# Minibinder variants against a bacterial restriction endonuclease subunit S

Target, subunit S (possibly a single domain): MKLGEIGIFLSSLTGKIKEDFEQGNAKYIPYKNVYKNTFIDIRSLEKVNVREEEKQNTVKKGDILFTISSETPEEAGMSSVLADEIKDCYVNSFCSLFRFNSLSDKNIYFYGYLLRHHTIREYFRKTAQGSTRFNLSRESFKNLSFLVPKLEEQQKIADCLLSLDEKIDAETEQVAQLQQHKKGLLQQLLV

Starting binder: MRRRISLEEAFEAMEKIGETLSDELIYNALEQLARRARGASAFIAERLQKLAEIYRERREARR

Structure prediction before any mutation:
């Protein structure tokens, strides 16, 4: 299937100036959040002022954010899935917002892993255009092609990968805590 | 939609998943997880690598 056949692209924040950022009651998802995370980290949002009369698109659970303008081709087309409900949240201008036409046969966690698969990463890396900034056209996103299993299999795969991912994250955090404790003990010994 | 399972249940389920059109995806994801796990747990990393080899062999048999 092609990405352009299963959803639509909505515009990110437009017309904002420097003074609109770091203030206001609205939030936006910064570029690094999309680039770094397979699933949007809702603890890493920034403030933005968006007036009521502005017709800007907010994000919804199940939306996919893609990087579209980057300093390296390796960063182009990096995906992140919004897996949480959140109000009054917008997307930075270097990313695009994709919304599925229907989620009835789709597991959004499966799509989080799918869209970061190396074949898809190579497609975006090769199609990005530029020399100092690398950009992806809307057509390049719409023509992204992939195969997906039925929903039941998507769920089985996602459940397994998420559980493994969570266990690795927990072990990584435990190692980091032990390393910090070791550092503290070594400083005590050097007194 | 999301169902939480234990680590052992996840390993058992992955070993028992039959042939799927997603074998390439699963192989890639397991390889990435194994690389990350090497910094945290050799036991988890080794088990993930063994699972990845199962999917790699299935993928190659299909080509």
């Amino acid at each position: 299937m092609k990405l352009g056949e299963i959803g639509i692209f909505l515009s990110s924040l437009t017309g904002k100036i420097k003074e609109d950022f770091e203030q206001g009651n609205a939030k936006y998802i910064p570029y690094k959040n999309v680039y770094k995370n397979t699933f949007i980290d809702i603890r890493s949002l920034e403030k933005v002022n968006v007036r009521e009369e502005e017709k800007q698109n907010t994000v919804k659970k199940g939306d996919i954010l893609f990087t579209i303008s980057s300093e390296t081709p390796e960063e182009a087309g990096m995906s992140s899935v919004l897996a949480d409900e959140i109000k009054d949240c917008y997307v930075n201008s270097f990313c695009s917002l994709f919304r599925f036409n229907s989620l009835s046969d789709k597991n959004i966690y499966f799509y989080g892993y799918l869209l970061r698969h190396h074949t898809i990463r190579e497609y975006f890396r090769k199609t990005a255009q530029g020399s100092t900034r690398f950009n992806l056209s809307r057509e390049s996103f719409k023509n992204l092609s992939f195969l997906v299993p039925k929903l039941e299999e998507q769920q089985k795969i996602a459940d397994c990968l998420l559980s493994l991912d969570e266990k690795i994250d927990a072990e990584t955090e435990q190692v980091a805590q032990l390393q910090q404790h070791k550092k503290g003990l070594l400083q005590q010994l050097l007194v | 939609m999301r169902r939480r399972i234990s680590l052992e249940e996840a390993f058992e389920a992955m070993e028992k998943i039959g042939e799927t059109l997603s074998d390439e995806l699963i192989y890639n994801a397991l390889e990435q997880l194994a690389r990350r796990a090497r910094g945290a747990s050799a036991f988890i990393a080794e088990r993930l690598q063994k699972l990845a080899e199962i999917y790699r062999e299935r993928r190659e048999a299909r080509r």

All structures here were modeled, and every effect on binding is a prediction, not a measurement.

## The binder's helices and loops

The first variant, with Arg3Leu, Ala10Gly, Leu33Asp and Leu48Lys, was predicted to bind worse than the reference, meaning the best design so far, here the starting binder. Neither docked reliably, so contacts could not explain the difference. Glycine tends to loosen helices, and charges substitute poorly for leucine, so the fold may have suffered.

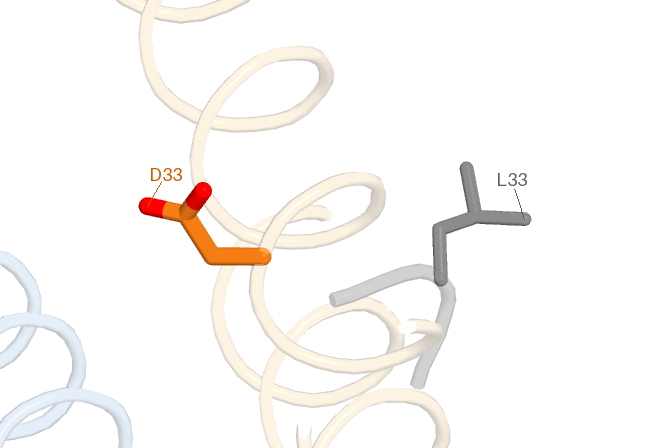
Leu33Asp in superimposed models, with no target residue near enough to draw; close-ups show old side chains gray, new ones orange and target residues blue. Dashes in these pictures mark polar contacts in a single prediction; the discussion ignores those that don't recur across predictions.

Ile5Lys, Leu21Ile, Glu24Trp and Ile44Val together were expected to hurt. The binder's placement remained uncertain, leaving the cause unknown.

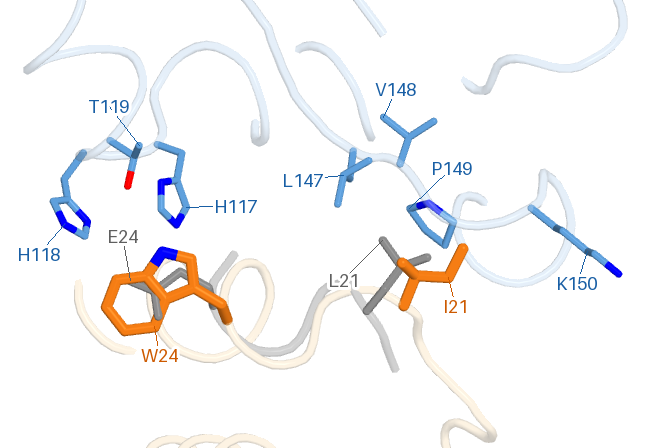
Glu24Trp and Leu21Ile near target His117, His118 and Leu147 to Lys150.

Combining Phe11His, Glu24Thr, Leu33Gln and Ile44Leu was predicted to weaken binding. Positions 11 and 33 became more polar, possibly costing hydrophobic packing, but there was no trustworthy complex to check.

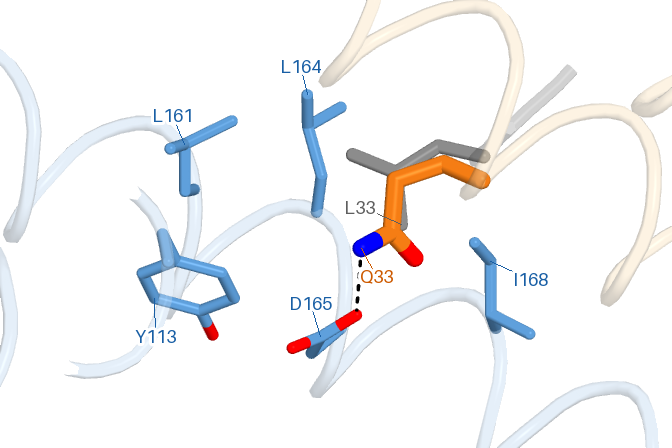
Leu33Gln with target Tyr113, Leu161, Leu164, Asp165 and Ile168.

Met1Ser, Arg2Tyr, Ile5Gln and Leu21Phe, all in loops, were predicted to be deleterious. Again, no dependable contacts emerged to suggest why.

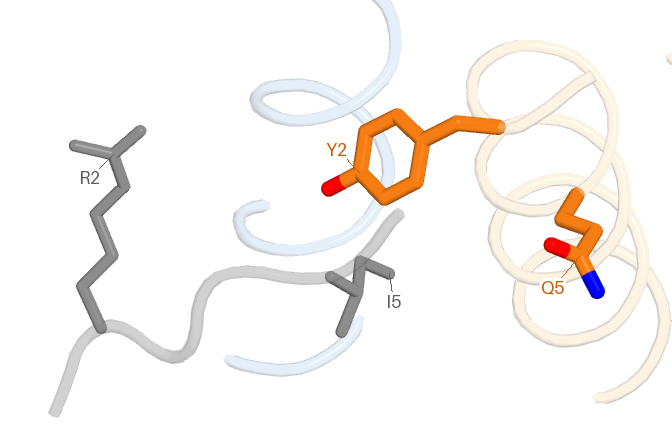
Arg2Tyr and Ile5Gln in superimposed models, with no target residue within drawing range.

A variant carrying Ala10Arg, Glu24Leu, Leu33Tyr and Ala37Met was expected to hurt. It added bulk to the first two helices without settling on a site, and the starting binder remained the reference.

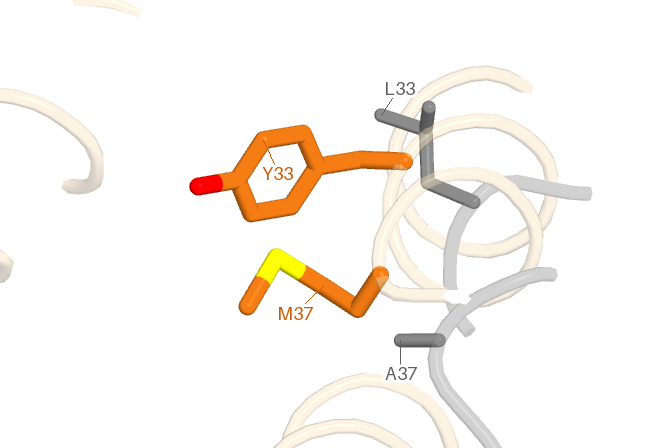
Leu33Tyr and Ala37Met in superimposed models, with no target residue close enough to show.

## The N-terminal loop and first helix

Arg3Lys with Met14Leu was predicted to stabilize the complex, and this variant became the reference. The binder now took a defined position: Lys3 formed a backbone hydrogen bond with target Asp159, and Leu14 packed against target Cys160. Leucine is less flexible than methionine and may have presented a firmer hydrophobic surface, although neither replacement was tested alone.

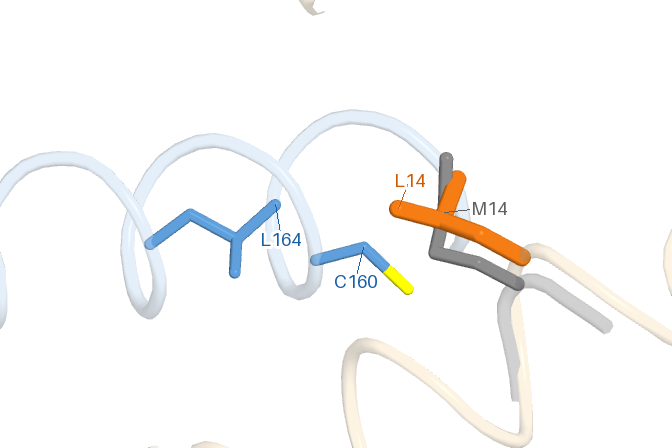
Met14Leu beside target Cys160 and Leu164.

Arg2Phe, Lys3Ile, Phe11Leu and Phe43Arg were predicted to weaken binding. Phe2 gave up arginine's salt bridge to target Glu166 and its packing on Tyr109, resting instead against Asp159, Leu162 and Glu166. Ile3 lost the backbone bond to target Asp159, and the smaller Leu11 only grazed target Leu164. Position 43 had no consistent contact either way. Binder Leu25 gained packing on target His117, but Ile5 slipped off target Asp159, suggesting a looser N-terminal segment.

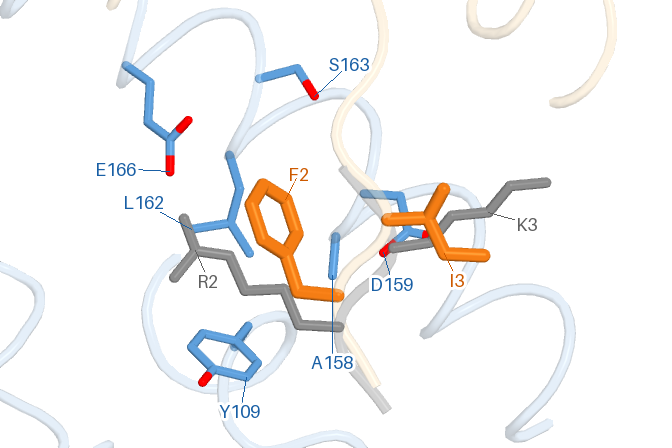
Arg2Phe and Lys3Ile with target Tyr109, Asp159, Leu162, Ser163 and Glu166.

## The second helix and its flanking loops

Glu24Ala with Ala37Leu was predicted to destabilize the complex greatly. In the reference, Glu24 lay against target His117 with a backbone hydrogen bond, and Ala37 packed on target Ile168. The variant had no reliable placement. Trimming the glutamate may have removed support at the histidine, or leucine may have crowded a space that suited alanine.

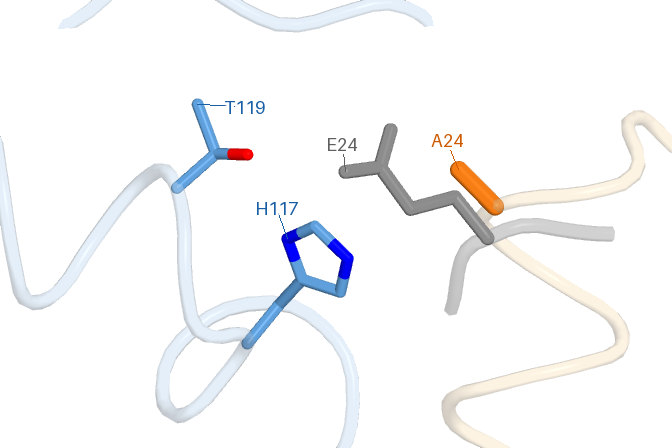
Glu24Ala near target His117 and Thr119, overlaid on the reference pose.

The pair Leu25Tyr and Arg36Lys was predicted to bind far worse. Leu25 had rested on target Phe110 and Leu114, while Arg36 formed salt bridges with target Asp165 and Asp169 and packed on Ile168. The docking became uncertain. Tyrosine may have pushed a hydroxyl into a nonpolar patch, and lysine, though still positive, lacks the broad guanidinium group that helps arginine span neighboring carboxylates.

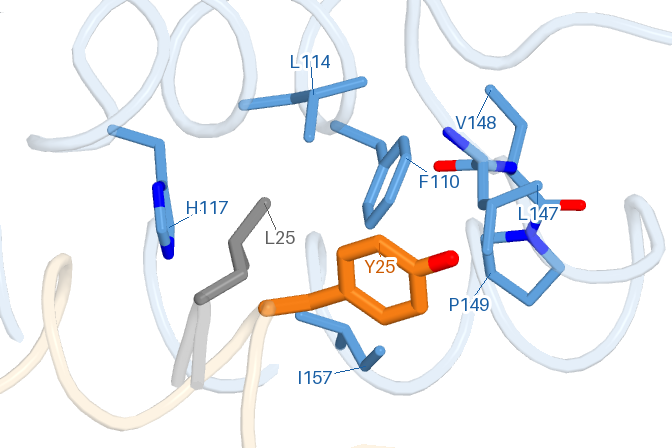
Leu25Tyr among target Phe110, Leu114, His117, Pro149 and Ile157.

Ile5Leu with Leu25Phe was predicted to be neutral, so the reference was kept. Leu5 preserved the packing on target Asp159 and Cys160 and the backbone bond to Ser163. Phe25 reached beyond target Phe110 and Leu114 to Tyr113, His117, Ile157 and Leu161, while binder Ala10 lost contact with target Cys160. The patch evidently had room for a ring, but wider contact brought no net predicted gain.

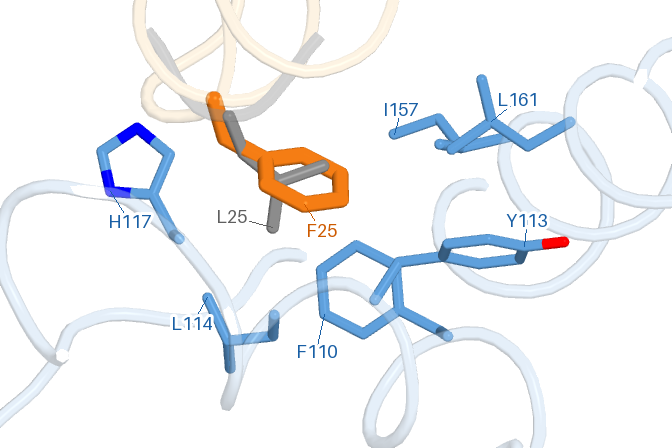
Leu25Phe with target Phe110, Tyr113, Leu114, His117, Ile157 and Leu161.

Ile5Leu, Leu21Pro, Gln32Leu and Ala40Val together were expected to hurt badly. Leu21 had packed on target Leu147, Val148 and Pro149, Gln32 had brushed target Arg116, and Ala40 had met target Glu171 and Thr172. No credible arrangement remained. Since Leu5 had just been tolerated, one plausible cause was proline distorting the loop before the second helix.

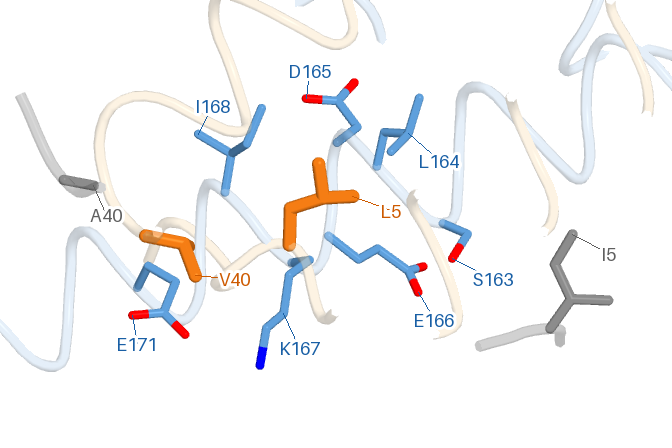
Ile5Leu and Ala40Val along target Ser163 to Ile168 and Glu171, overlaid on the reference pose.

Leu14Val, Glu24Ile, Leu33Phe and Arg36Tyr were predicted to be strongly deleterious. All altered contact residues, including Leu33, which had lain across target Leu164, Asp165 and Ile168, and the binder lost its defined position. Tyrosine could not reproduce arginine's salt bridges, and valine and isoleucine favor helices less than the residues they replaced. Any of these changes could have contributed.

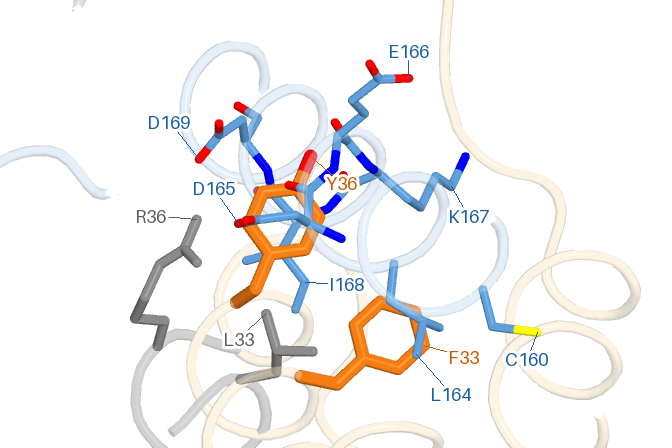
Leu33Phe and Arg36Tyr near target Leu164, Asp165, Ile168 and Asp169, overlaid on the reference pose.

## Target His117, His118 and the Asp159–Val175 helix

Asn28Glu with Ser41Asn was predicted to strengthen binding greatly, making this variant the reference. Asn28 had only packed against target His117 and His118, whereas Glu28 also hydrogen-bonded to both and to the His118 backbone. A carboxylate is a good acceptor for histidine and backbone NH groups. Asn41 packed on and hydrogen-bonded to target Glu171, where serine had made no lasting contact, and binder Leu25 gained packing on target His117. Both replacements added polar contacts, so the credit could not be divided.

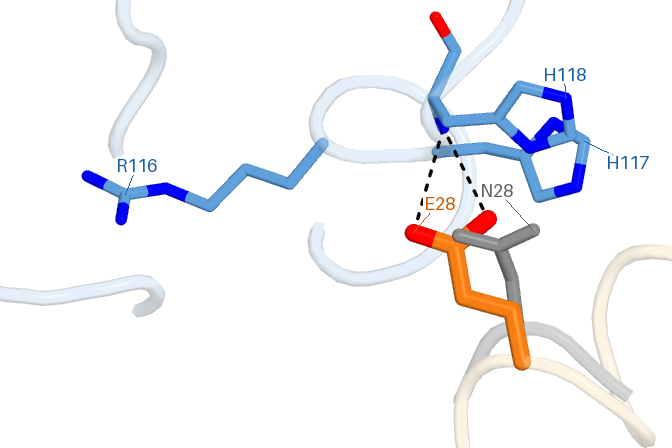
Asn28Glu beside target Arg116, His117 and His118.

For Lys3Tyr with Ile44Tyr, the prediction was much weaker binding. Lys3 had made its backbone bond with target Asp159, and Ile44, in the third helix, had packed on target Lys167. The variant did not dock convincingly. The large rings may have fitted poorly, and position 3 also lost a positive charge near an acidic surface.

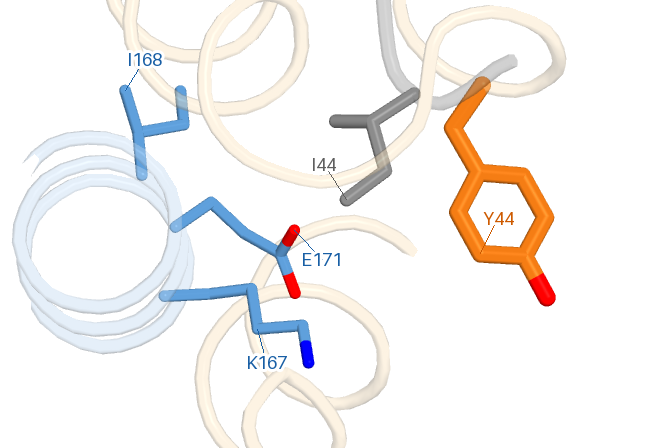
Ile44Tyr near target Lys167, Ile168 and Glu171, overlaid on the reference pose.

Leu25Phe, Glu28Ala, Leu30Val and Leu33Phe were predicted to destabilize the complex severely. Its geometry became unreliable. Alanine could not supply the carboxylate that had engaged the target histidines, and phenylalanine may have overfilled Leu33's place against target Leu164 and Ile168. Leu30 had only skimmed target Leu164, and Phe25 had been tolerated earlier, making those less obvious causes.

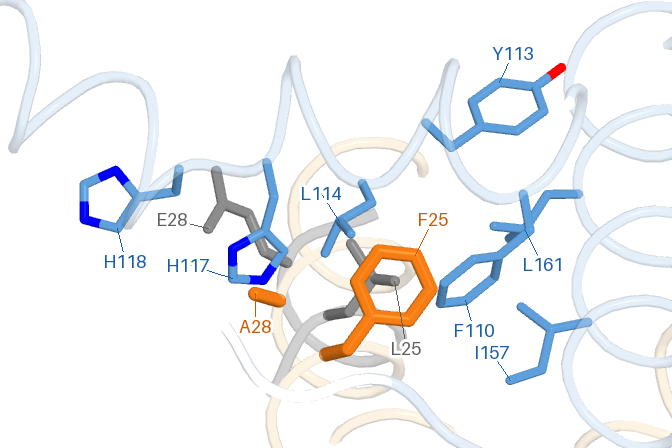
Leu25Phe and Glu28Ala with target Phe110, Tyr113, Leu114, His117 and His118.

A variant with Arg2Lys, Leu7Asp, Leu30Gln and Ala37Arg was predicted to bind far worse. In the reference, Arg2 paired with target Glu166, Leu7 packed on target Lys167, and Ala37 sat against target Ile168. With no dependable model of the variant complex, the cause was uncertain, but charges at positions 7 and 37 may have disrupted nonpolar packing.

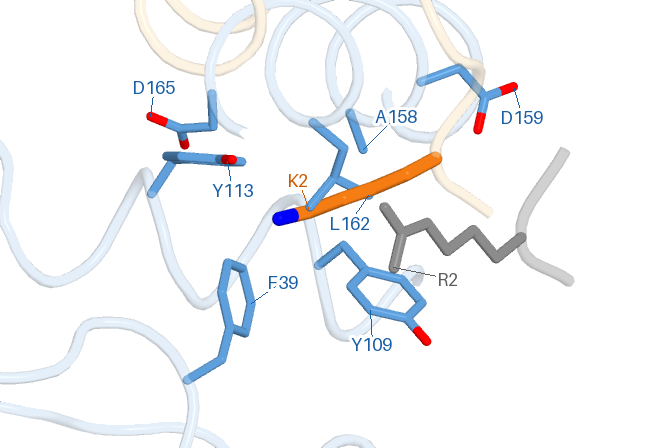
Arg2Lys near target Tyr109, Asp159 and Leu162, overlaid on the reference pose.

Arg2Pro, Arg4Lys, Glu28Asp and Ile44Leu were expected to help, and all passed into the new reference. Pro2 kept the packing on target Tyr109 and Leu162 without the Glu166 salt bridge, while Lys4 retained position 4's own bridge to that glutamate. Asp28 still packed on both target histidines but kept only the hydrogen bond to the His118 backbone. Leu44 made just glancing contact with target Lys167 and Ile168, and binder Leu21 left target Val148 and Pro149. These losses did not explain the predicted gain, though proline may have stiffened the N-terminal loop.

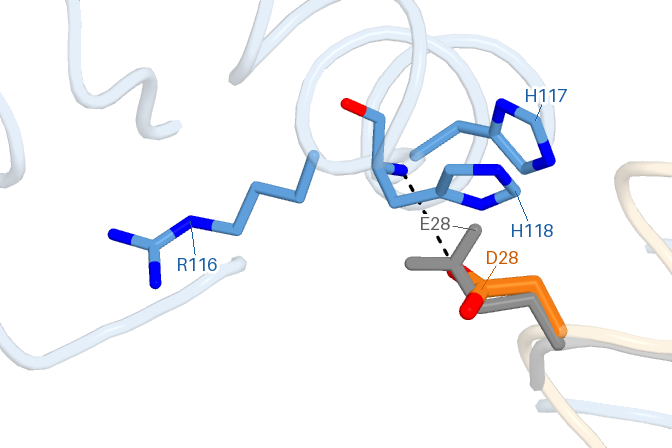
Glu28Asp with target Arg116, His117 and His118.

Leu7Val, Glu24Asp, Ala40Val and Arg59Val were predicted to be beneficial and were carried forward. Val7 kept the packing on target Lys167 and added a backbone hydrogen bond with Ser163. Asp24 hydrogen-bonded to target His117 through its side chain, where the earlier bond had involved backbone. Val40 extended its packing from target Glu171 to Thr172 and Val175, while position 59 stayed out of steady contact.

Elsewhere, binder Ser6 gained a backbone bond with target Ser163, Thr20 packed on target Glu153, and Asp28 gained another bond to target His118. The binder appeared to sit more closely overall, though no replacement was isolated. Val40 had also appeared in the Leu21Pro variant, a reminder that a group's outcome need not apply to each member.

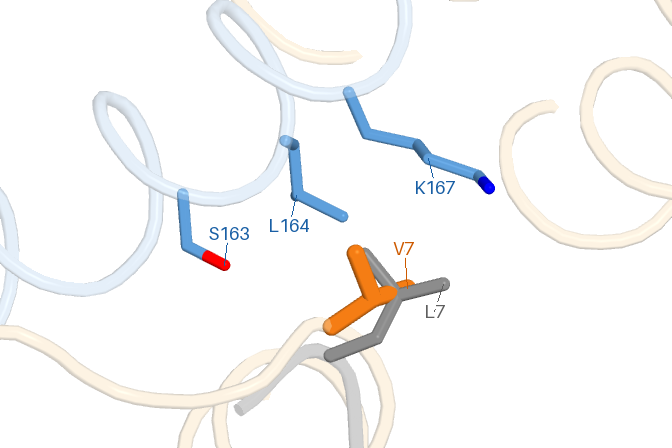
Leu7Val beside target Ser163, Leu164 and Lys167.

## The whole interface

That variant was the best overall, with a confidently modeled interface and far stronger predicted binding than the starting binder.

Final binder: MPKKISVEEAFEALEKIGETLSDDLIYDALEQLARRARGVNAFLAERLQKLAEIYRERVEARR

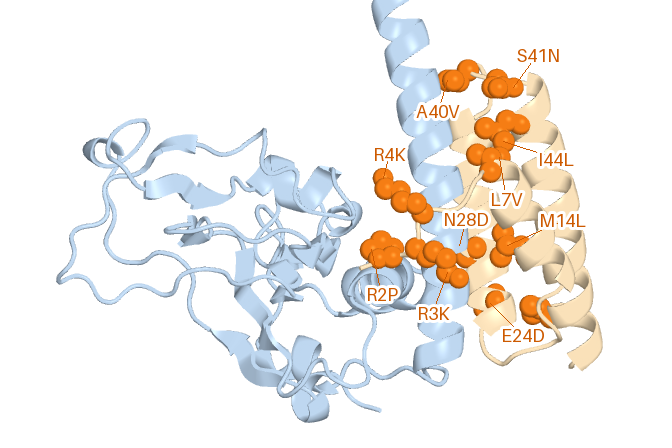
The final complex, with the target pale blue, the binder pale orange and side chains changed from the start as orange spheres.

The predictions favored a hydrophobic center with polar contacts around it. Binder Ala10, Phe11, Leu14, Leu33, Ala37 and Leu48 together covered target Cys160, Leu164 and Ile168. Binder Leu25, Ile26 and Ala29 met target Phe110, Leu114, Ile157 and Leu161, and position 25 also accepted phenylalanine alongside Ile5Leu. Valine at position 40 reached target Thr172 and Val175.

Around that center, the models favored acidic side chains at binder positions 24 and 28, facing target His117 and His118, and arginine at 36, facing target Asp165 and Asp169. Binder Thr20 and Ser22 offered hydroxyls for bonding to target Glu153. The N-terminal segment held target Asp159 and Ser163 through backbone bonds, with Pro2, Lys3, Ile5 and Val7 in the favored sequence.

The predictions argued against removing the acids at 24 and 28, replacing Arg36, making Leu33 polar or aromatic, enlarging Ala37, or introducing proline at 21 or tyrosine at 3, 25 or 44. Because these changes always came with others, they mark risks rather than proven individual effects.